# Editing a minibinder against a ribose-phosphate pyrophosphokinase-like domain

The target, a ribose-phosphate pyrophosphokinase-like domain-containing protein from Actinomycetes: MITLQINGVPVRLNWTTFPDTARGASISGALPTNPVDATIFARPDFKKGVNEMLFDIGMVVNILRNINNRIYIKLLMPYIPYARQDRNMVGHDAFTLKVFAAMLNSYNLDSVVVVDPHSDVSTGLINNVKIITQADVIGTNPIAEVL

The starting binder, 65 residues in three helices: SFLNWFRSFSPQEKQFLIDGVEDYVEILLDELDYEEKRGNEAGKKRVAKRIRELLALIIILMANQ

This is the structural model for those sequences.
């Protein structure tokens, strides 16, 4: 499930899934004047799969850069897929988190916010990422220290 | 500070991030059930610890909306 704000204003996305399962995206309605920043809100639809979320983000980024090729894009993606995979792959197994991160990085996002991936590997793989972790909030909240 | 950074998000952005942590907990509850059914005690303990960590995070983020 993906939603969009431009200049802090909600913008409607229209999605199409064609018979071959290919996807299409468009913006409907009026845009805010002078589009200069965007926030993409991305959560996976677990019935459709986590990979569809990645490609759908890319379609939204394409639309935004056609509107303003200098637009500032922030992605809020609290759940990061494949985070349980790390560099300790066995044999000829794919390092799927690295593949996911490389594809995400190709979108040239200005900011990416994720929640506690449980692995430092994702912080080294994703450009411009900031991670919300338990350690970040416990160290600055006396109530959290009791829990 | 981190909490000042989080507070600087819009109310909609803050709620979206909290909802996302809740989704993560739901995924881990399914994983906990999977580890229990296959008898993996080490995996069960690891997943249970992650759930407790994320629940604590939800409480802290909700308190700082």
């Amino acid at each position: 499930m993906i939603t969009l704000q431009i200049n802090g204003v909600p913008v409607r996305l229209n999605w199409t899934t064609f018979p071959d399962t290919a996807r299409g995206a468009s913006i409907s309605g009026a845009l805010p004047t002078n589009p200069v920043d965007a926030t993409i809100f991305a959560r996976p639809d677990f019935k459709k799969g986590v990979n569809e979320m990645l490609f759908d983000i890319g379609m939204v980024v394409n639309i935004l850069r056609n509107i303003n090729n200098r637009i500032y894009i922030k992605l809020l993606m609290p759940y990061i897929p494949y985070a349980r995979q790390d560099r300790n792959m066995v044999g000829h197994d794919a390092f799927t988190l690295k593949v996911f991160a490389a594809m995400l990085n190709s979108y040239n996002l200005d900011s990416v916010v994720v929640v506690d991936p449980h692995s430092d590997v994702s912080t080294g793989l994703i450009n411009n990422v900031k991670i919300i972790t338990q350690a970040d909030v416990i160290g600055t909240n006396p109530i959290a220290e009791v829990l | 500070s981190f909490l000042n950074w989080f507070r600087s998000f819009s109310p909609q952005e803050k709620q979206f991030l909290i909802d996302g942590v809740e989704d993560y907990v739901e995924i881990l509850l399914d994983e906990l059930d999977y580890e229990e059914k296959r008898g993996n005690e080490a995996g069960k303990k690891r997943v249970a610890k992650r759930i407790r960590e994320l629940l604590a995070l939800i409480i802290i983020l909700m308190a700082n909306q």

The site combined a largely hydrophobic stretch of target strands (Phe41, Leu76, Val113, Val115, Ile132) with nearby loops carrying Phe46, Pro78, Tyr79 and His118. The binder laid its second helix along this surface, forming salt bridges to the target's Lys74, Arg43 and Arg84, while its first and third helices met the region around Val137. Every structure and binding outcome here was computed rather than measured.

## Mutant 1: G20A

Think of G20A as a predicted downgrade to binding. Gly20, in the binder's second helix, had only grazed the target's Arg43 and Pro78, whereas alanine packed against Pro78. Alanine usually suits a helix better than glycine, but here the helix may have lain too close to the target to welcome a methyl group. The starting design stayed in place.

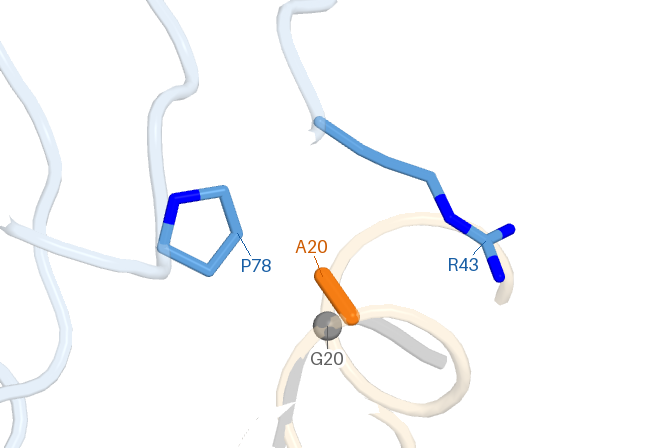
G20A beside the target's Arg43 and Pro78, with the old side chain in gray, the new one in orange and target residues in blue. The close-ups each come from a single predicted structure, whose polar contacts are dashed; some don't hold up in repeat predictions, and the text doesn't count them.

## Mutant 2: F2Y

Binding-wise, the F2Y variant was predicted to be essentially unchanged. In the binder's first helix, tyrosine rested on the target's Ile132, Asp136 and Val137, just as phenylalanine had. The ring apparently did the work, and the extra hydroxyl found no hydrogen-bond partner on the target. The edit was not kept.

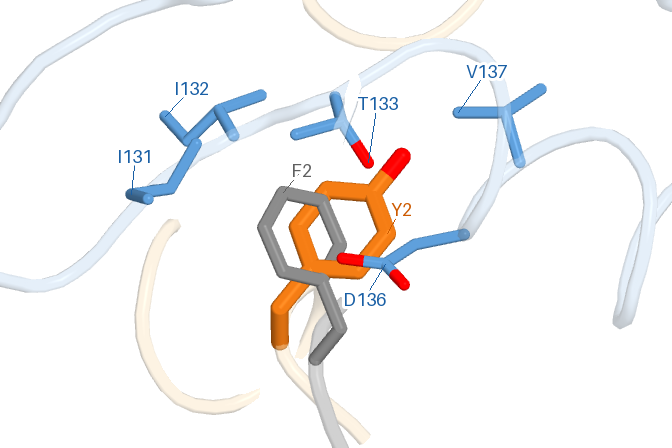
F2Y with the target's Ile132, Asp136 and Val137.

## Mutant 3: E13N

Relative to the starting design, E13N strengthened the predicted association with the target. Glu13, early in the second helix, had formed a salt bridge with the target's Lys74 and touched Phe41 and Leu76. Asparagine kept the Phe41 contact and hydrogen-bonded to the target's Thr3 and Gln5 instead.

The whole binder shifted, bringing its Trp5 onto the target's Thr39, Lys74 and Leu76. A short, neutral amide can both donate and accept hydrogen bonds, which probably suited this polar strand, though the new seating may have mattered as much. This became the best design so far.

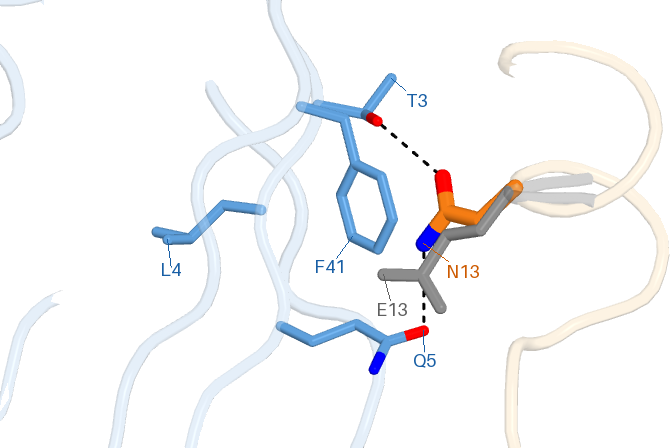
E13N near the target's Thr3, Gln5 and Phe41, with the old binder laid onto the new pose.

## Mutant 4: I27E/R50E

If I27E/R50E were tested, it would be expected to come out behind the best design so far. Ile27, in the second helix, had packed against the target's Phe46 and Tyr79, but glutamate scarcely reached Phe46. In the third helix, Glu50 kept arginine's contact with the target's His118 and added a hydrogen bond to it.

Trading a hydrophobic contact for a charge was a plausible cost, although salt bridges to the target's Arg43 and Arg87 also disappeared. Neither edit was tried alone, and both were dropped.

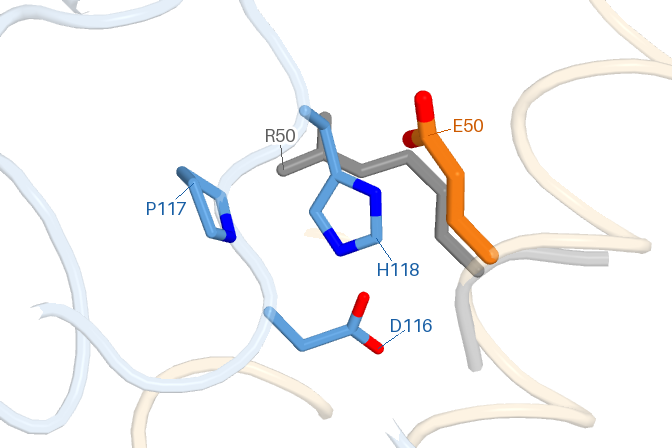
R50E beside the target's Asp116, Pro117 and His118.

## Mutant 5: F2K/F16Y

With F2K/F16Y present, the binder's predicted hold on the target loosened drastically. No reliable pose emerged, so the new side chains could not be placed. The binder's Phe2 had rested on the target's Ile132, and its Phe16 had nestled among Met1, Ile2, Thr3, Phe41, Ala42 and Arg43. A charge on the first surface or a hydroxyl in the second could each have been disruptive. The pair was discarded.

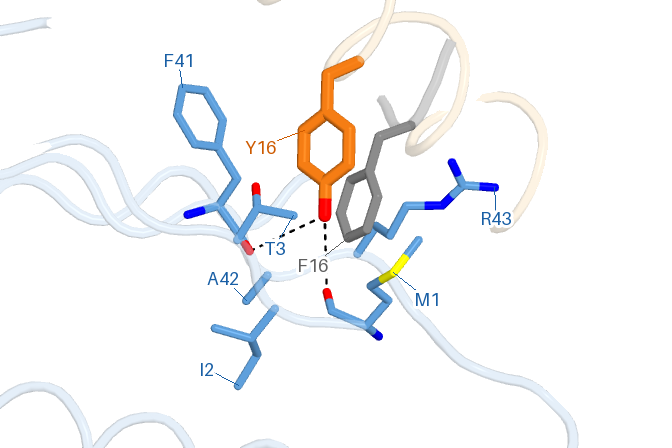
F16Y with the target's Met1, Thr3, Phe41 and Arg43.

## Mutant 6: F2A/F16I/D19Y/E35L

In the F2A/F16I/D19Y/E35L variant, modelled recognition of the target was far poorer than in the best design so far. The binder adopted a different pose, in which Ala2 and Ile16 made no lasting contact. Its Asp19 and Glu35 had formed salt bridges with the target's Arg43 and Arg87, and both were lost.

Leu35 found no steady partner, while Tyr19 packed on the target's Asp45 and Phe46 and hydrogen-bonded to the Phe46 backbone. That foothold apparently could not replace the lost rings and charges. Nothing was carried forward.

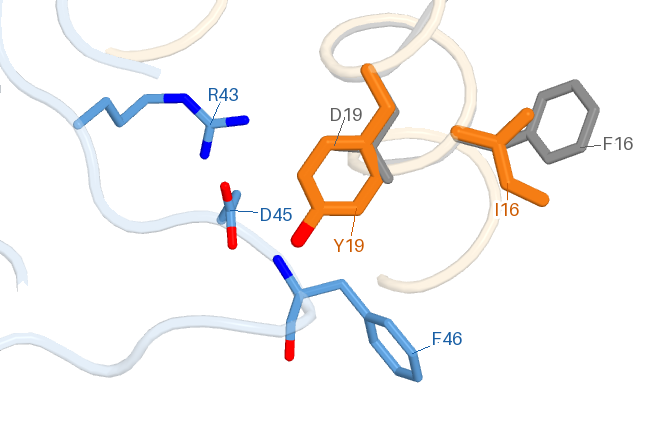
F16I and D19Y near the target's Arg43, Asp45 and Phe46, with the old binder laid onto the new pose.

## Mutant 7: S1N/F9I

Think of S1N/F9I as a major downgrade to predicted binding. The binder's Ser1 had touched the target's Thr140, and Phe9, in the loop after the first helix, had lain against Phe41 and Leu76. The mutant could not be placed with confidence. Isoleucine is hydrophobic but lacks the ring's reach and flat face, making it the likelier culprit, though the edits were not separated. Both were set aside.

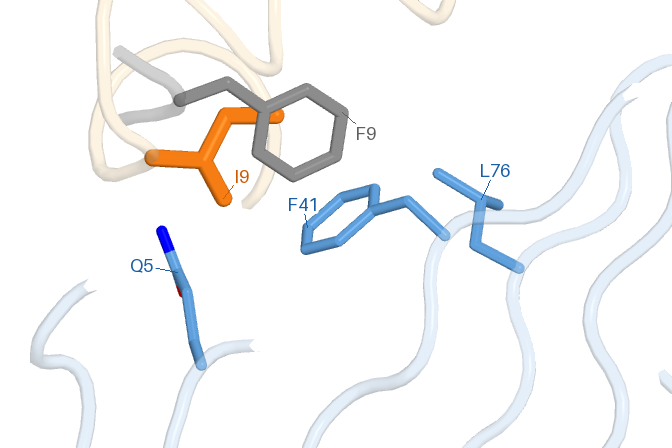
F9I beside the target's Gln5, Phe41 and Leu76.

## Mutant 8: L57M

Binding-wise, the L57M variant was computed to be about the same. Leu57, in the third helix, had packed on the target's Val115 and Val137. The longer, more flexible methionine kept both and reached Thr133. Small gains and losses elsewhere may have cancelled out, and the E13N design remained the best so far.

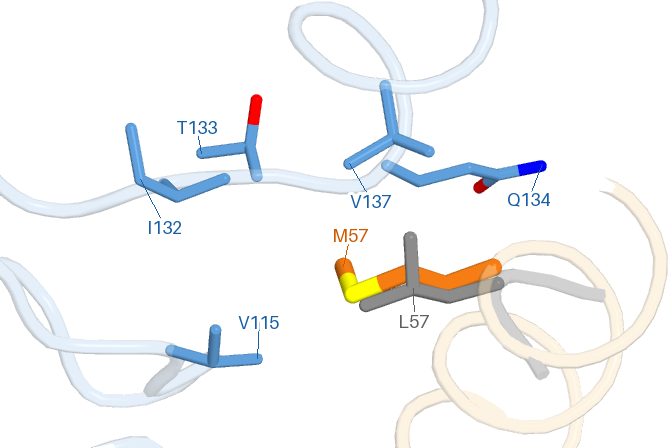
L57M among the target's Val115, Thr133 and Val137.

## Mutant 9: V21L/L57M

Relative to the best design so far, V21L/L57M strengthened the modelled association. Val21, in the second helix, had fallen just short of the target's Pro78 and Val115, and leucine packed against both. The binder's Met57 lay on the target's Val115, Thr133, Gln134 and Val137.

Since L57M alone had been neutral, the gain pointed to Leu21 filling a hydrophobic gap, perhaps with help from methionine. Both edits were kept.

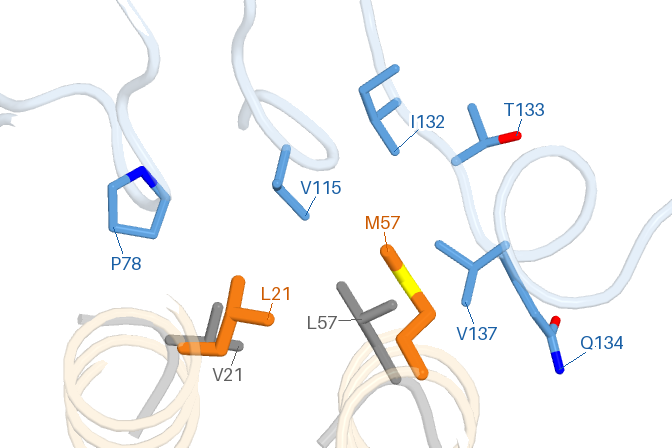
V21L and L57M with the target's Pro78, Val115, Thr133, Gln134 and Val137.

## Mutant 10: E22K/V47A/R50A/I60V

Put to the test, E22K/V47A/R50A/I60V would be expected to finish ahead of the best design so far. Binder position 22 had no stable target contact before or after, and Ala47 only brushed the target's His118. Arg50 gave up a salt bridge with the target's Asp116, while its alanine replacement sat against Pro117 and His118. Val60 kept isoleucine's contact with the target's Val137 and added Ile138.

Smaller side chains may have let the third helix settle closer, but no single edit could be credited. All four went forward.

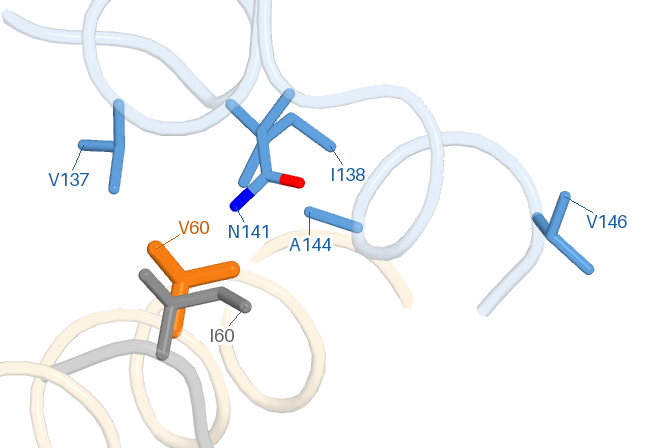
I60V beside the target's Val137 and Ile138.

## Mutant 11: Y24I

With Y24I in place, the binder's predicted grip held roughly steady. Tyr24, in the second helix, had packed on the target's Tyr79 and Pro117, whereas isoleucine touched Pro78, Tyr79 and Val115. The binder's Leu21 meanwhile lost Pro78. One set of hydrophobic contacts seemed to have been exchanged for an equivalent one, so a ring was not essential here. The edit was not adopted.

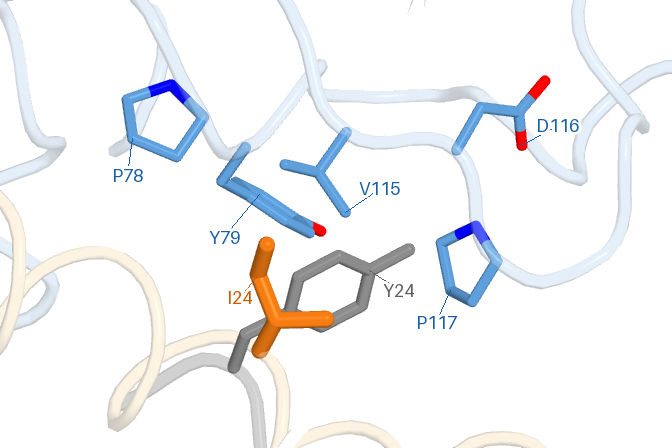
Y24I among the target's Pro78, Tyr79, Val115 and Pro117.

## Mutant 12: F9L/N13G

In the F9L/N13G variant, predicted recognition of the target fell far below that of the best design so far. The binder's Leu9 did not keep phenylalanine's contacts with the target's Phe41 and Leu76. Gly13 lost asparagine's hydrogen bonds to Thr3 and Gln5 and hardly met Phe41. The binder's Ser10 also let go of the target's Gln5 and Pro10, suggesting that this whole corner had come loose. Both edits were dropped.

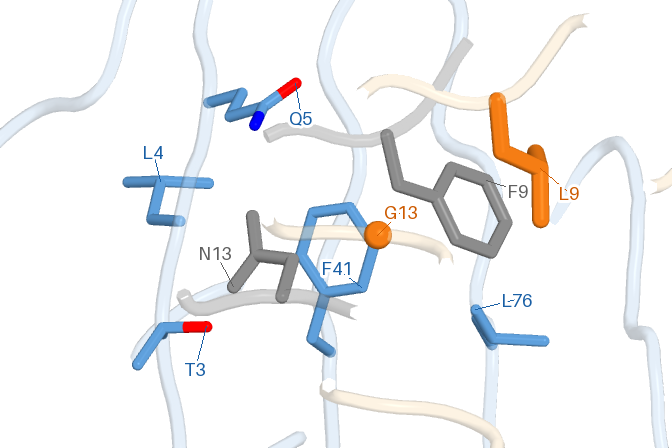
F9L and N13G near the target's Thr3, Gln5, Phe41 and Leu76.

## Mutant 13: L17V/Y24H

Think of L17V/Y24H as an upgrade to predicted binding. In the second helix, Leu17 had touched the target's Leu76 and Pro78, while valine met Phe41 instead. His24 preserved tyrosine's packing on the target's Tyr79 and Pro117 and added a hydrogen bond to the Pro78 backbone.

Histidine offers a flat ring and a hydrogen-bond donor together, an appealing explanation given that isoleucine had been merely neutral. Valine's share remained unknown. The pair joined the best design so far.

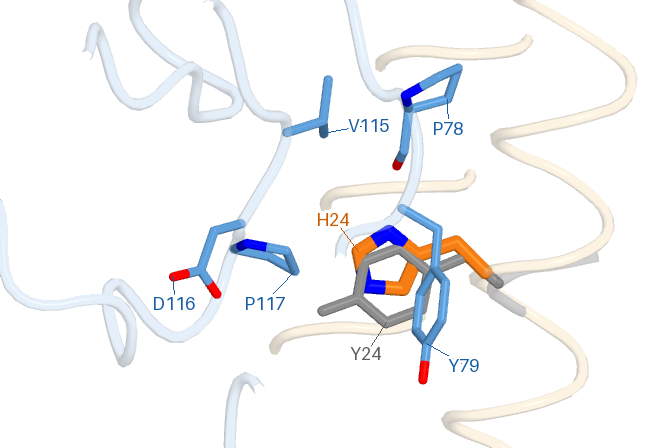
Y24H beside the target's Pro78, Tyr79 and Pro117.

## Mutant 14: F16I/L21R/R46E/L54Q

Binding-wise, the F16I/L21R/R46E/L54Q variant was predicted to be severely impaired. The binder's Ile16 retained the target's Met1, Thr3 and Phe41 but lost Ile2, Ala42 and Arg43. Arg21 hydrogen-bonded to the backbone of the target's Pro78, Val115 and Asp116, yet put a charge where leucine had fitted.

In the third helix, Glu46 lost arginine's links to the target's His118 and Asp120, and Gln54 swapped packing on Pro117 for a hydrogen bond to Asp116. The new bonds probably could not repay the lost packing and the cost of shedding water. None of the edits was kept.

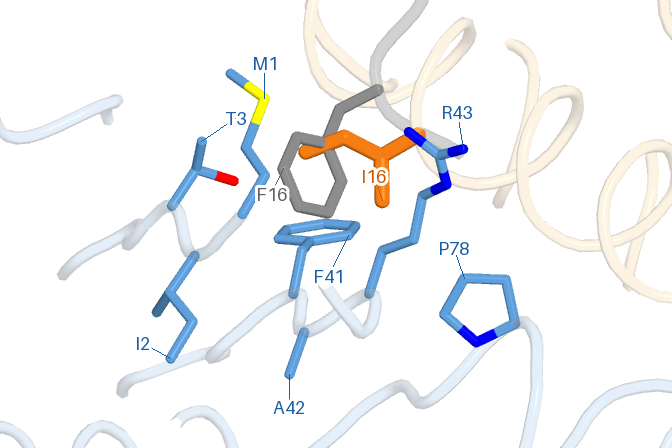
F16I among the target's Met1, Ile2, Thr3, Phe41, Ala42 and Arg43.

## Mutant 15: G20V/E53L

Relative to the best design so far, G20V/E53L weakened the computed association. Leu53 touched the target's Gln134 just as glutamate had. Val20 pressed on the target's Arg43, Pro78 and Tyr79, which glycine had only skimmed, and the binder's His24 and Leu21 lost their hold on Pro78. Together with G20A, this suggested that a side chain at position 20 wedged the helix away. The mutant was not retained.

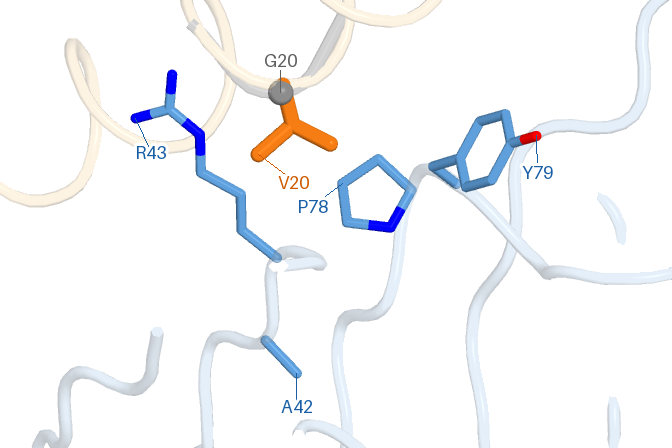
G20V beside the target's Arg43, Pro78 and Tyr79.

## Mutant 16: F16H

In a test, F16H would be expected to trail the best design so far. Histidine kept most of the binder's Phe16 contacts, losing the target's Ala42, and hydrogen-bonded to Thr3 and the Met1 backbone. Farther away, the binder's Glu31 and Arg46 lost their hydrogen bonds to the target's His118. The pocket seemed to prefer a larger, nonpolar ring, and phenylalanine stayed.

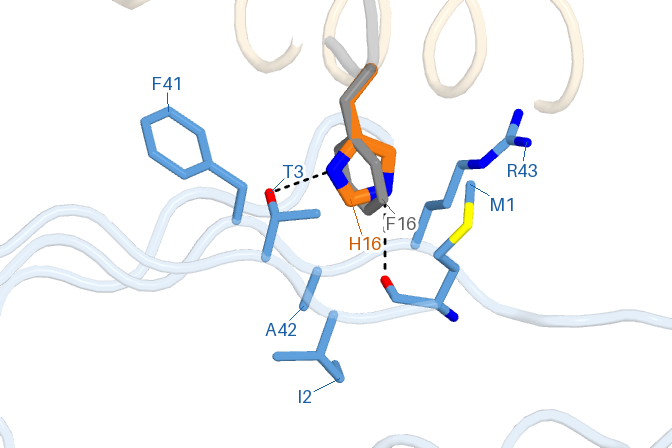
F16H among the target's Met1, Thr3, Phe41 and Arg43.

## The final design

The overall best was mutant 13, carrying E13N/L17V/V21L/E22K/Y24H/V47A/R50A/L57M/I60V. It was predicted to bind far better than the starting design, with a confidently modelled interface.

Its sequence: SFLNWFRSFSPQNKQFVIDGLKDHVEILLDELDYEEKRGNEAGKKRAAKAIRELLAMIIVLMANQ

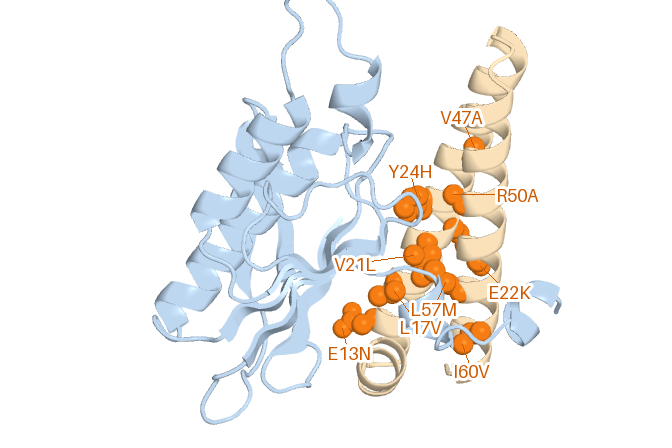
The final complex, with the target in pale blue, the binder in pale orange and side chains that differ from the start as orange spheres.

## What this target wants

The predictions favor an aromatic core, with the binder's Phe2, Trp5, Phe9 and Phe16 spread over the target's strands. Every mutant replacing Phe9 or Phe16 fared worse, although only F16H isolated the effect. Position 2 tolerated tyrosine in the starting pose.

Along the second helix, they favor asparagine at 13 to meet the target's Thr3 and Gln5, glycine at 20 for clearance, and leucine at 21 against Pro78 and Val115. Less certainly, they favor histidine at 24, bonded to the Pro78 backbone, and a hydrophobic residue at 27 against Phe46 and Tyr79. On the third helix, a small residue at 50 and nonpolar ones at 54, 57 and 60 suited the target's Pro117, Val115 and Val137. The binder's Asp23, Glu31 and Arg46 supplied salt bridges to Arg43, Arg84 and Asp120.

The predictions argue against shrinking the aromatic anchors, crowding position 20, or placing charges on hydrophobic patches. New hydrogen bonds tended to accompany better predicted binding only when the surrounding packing survived.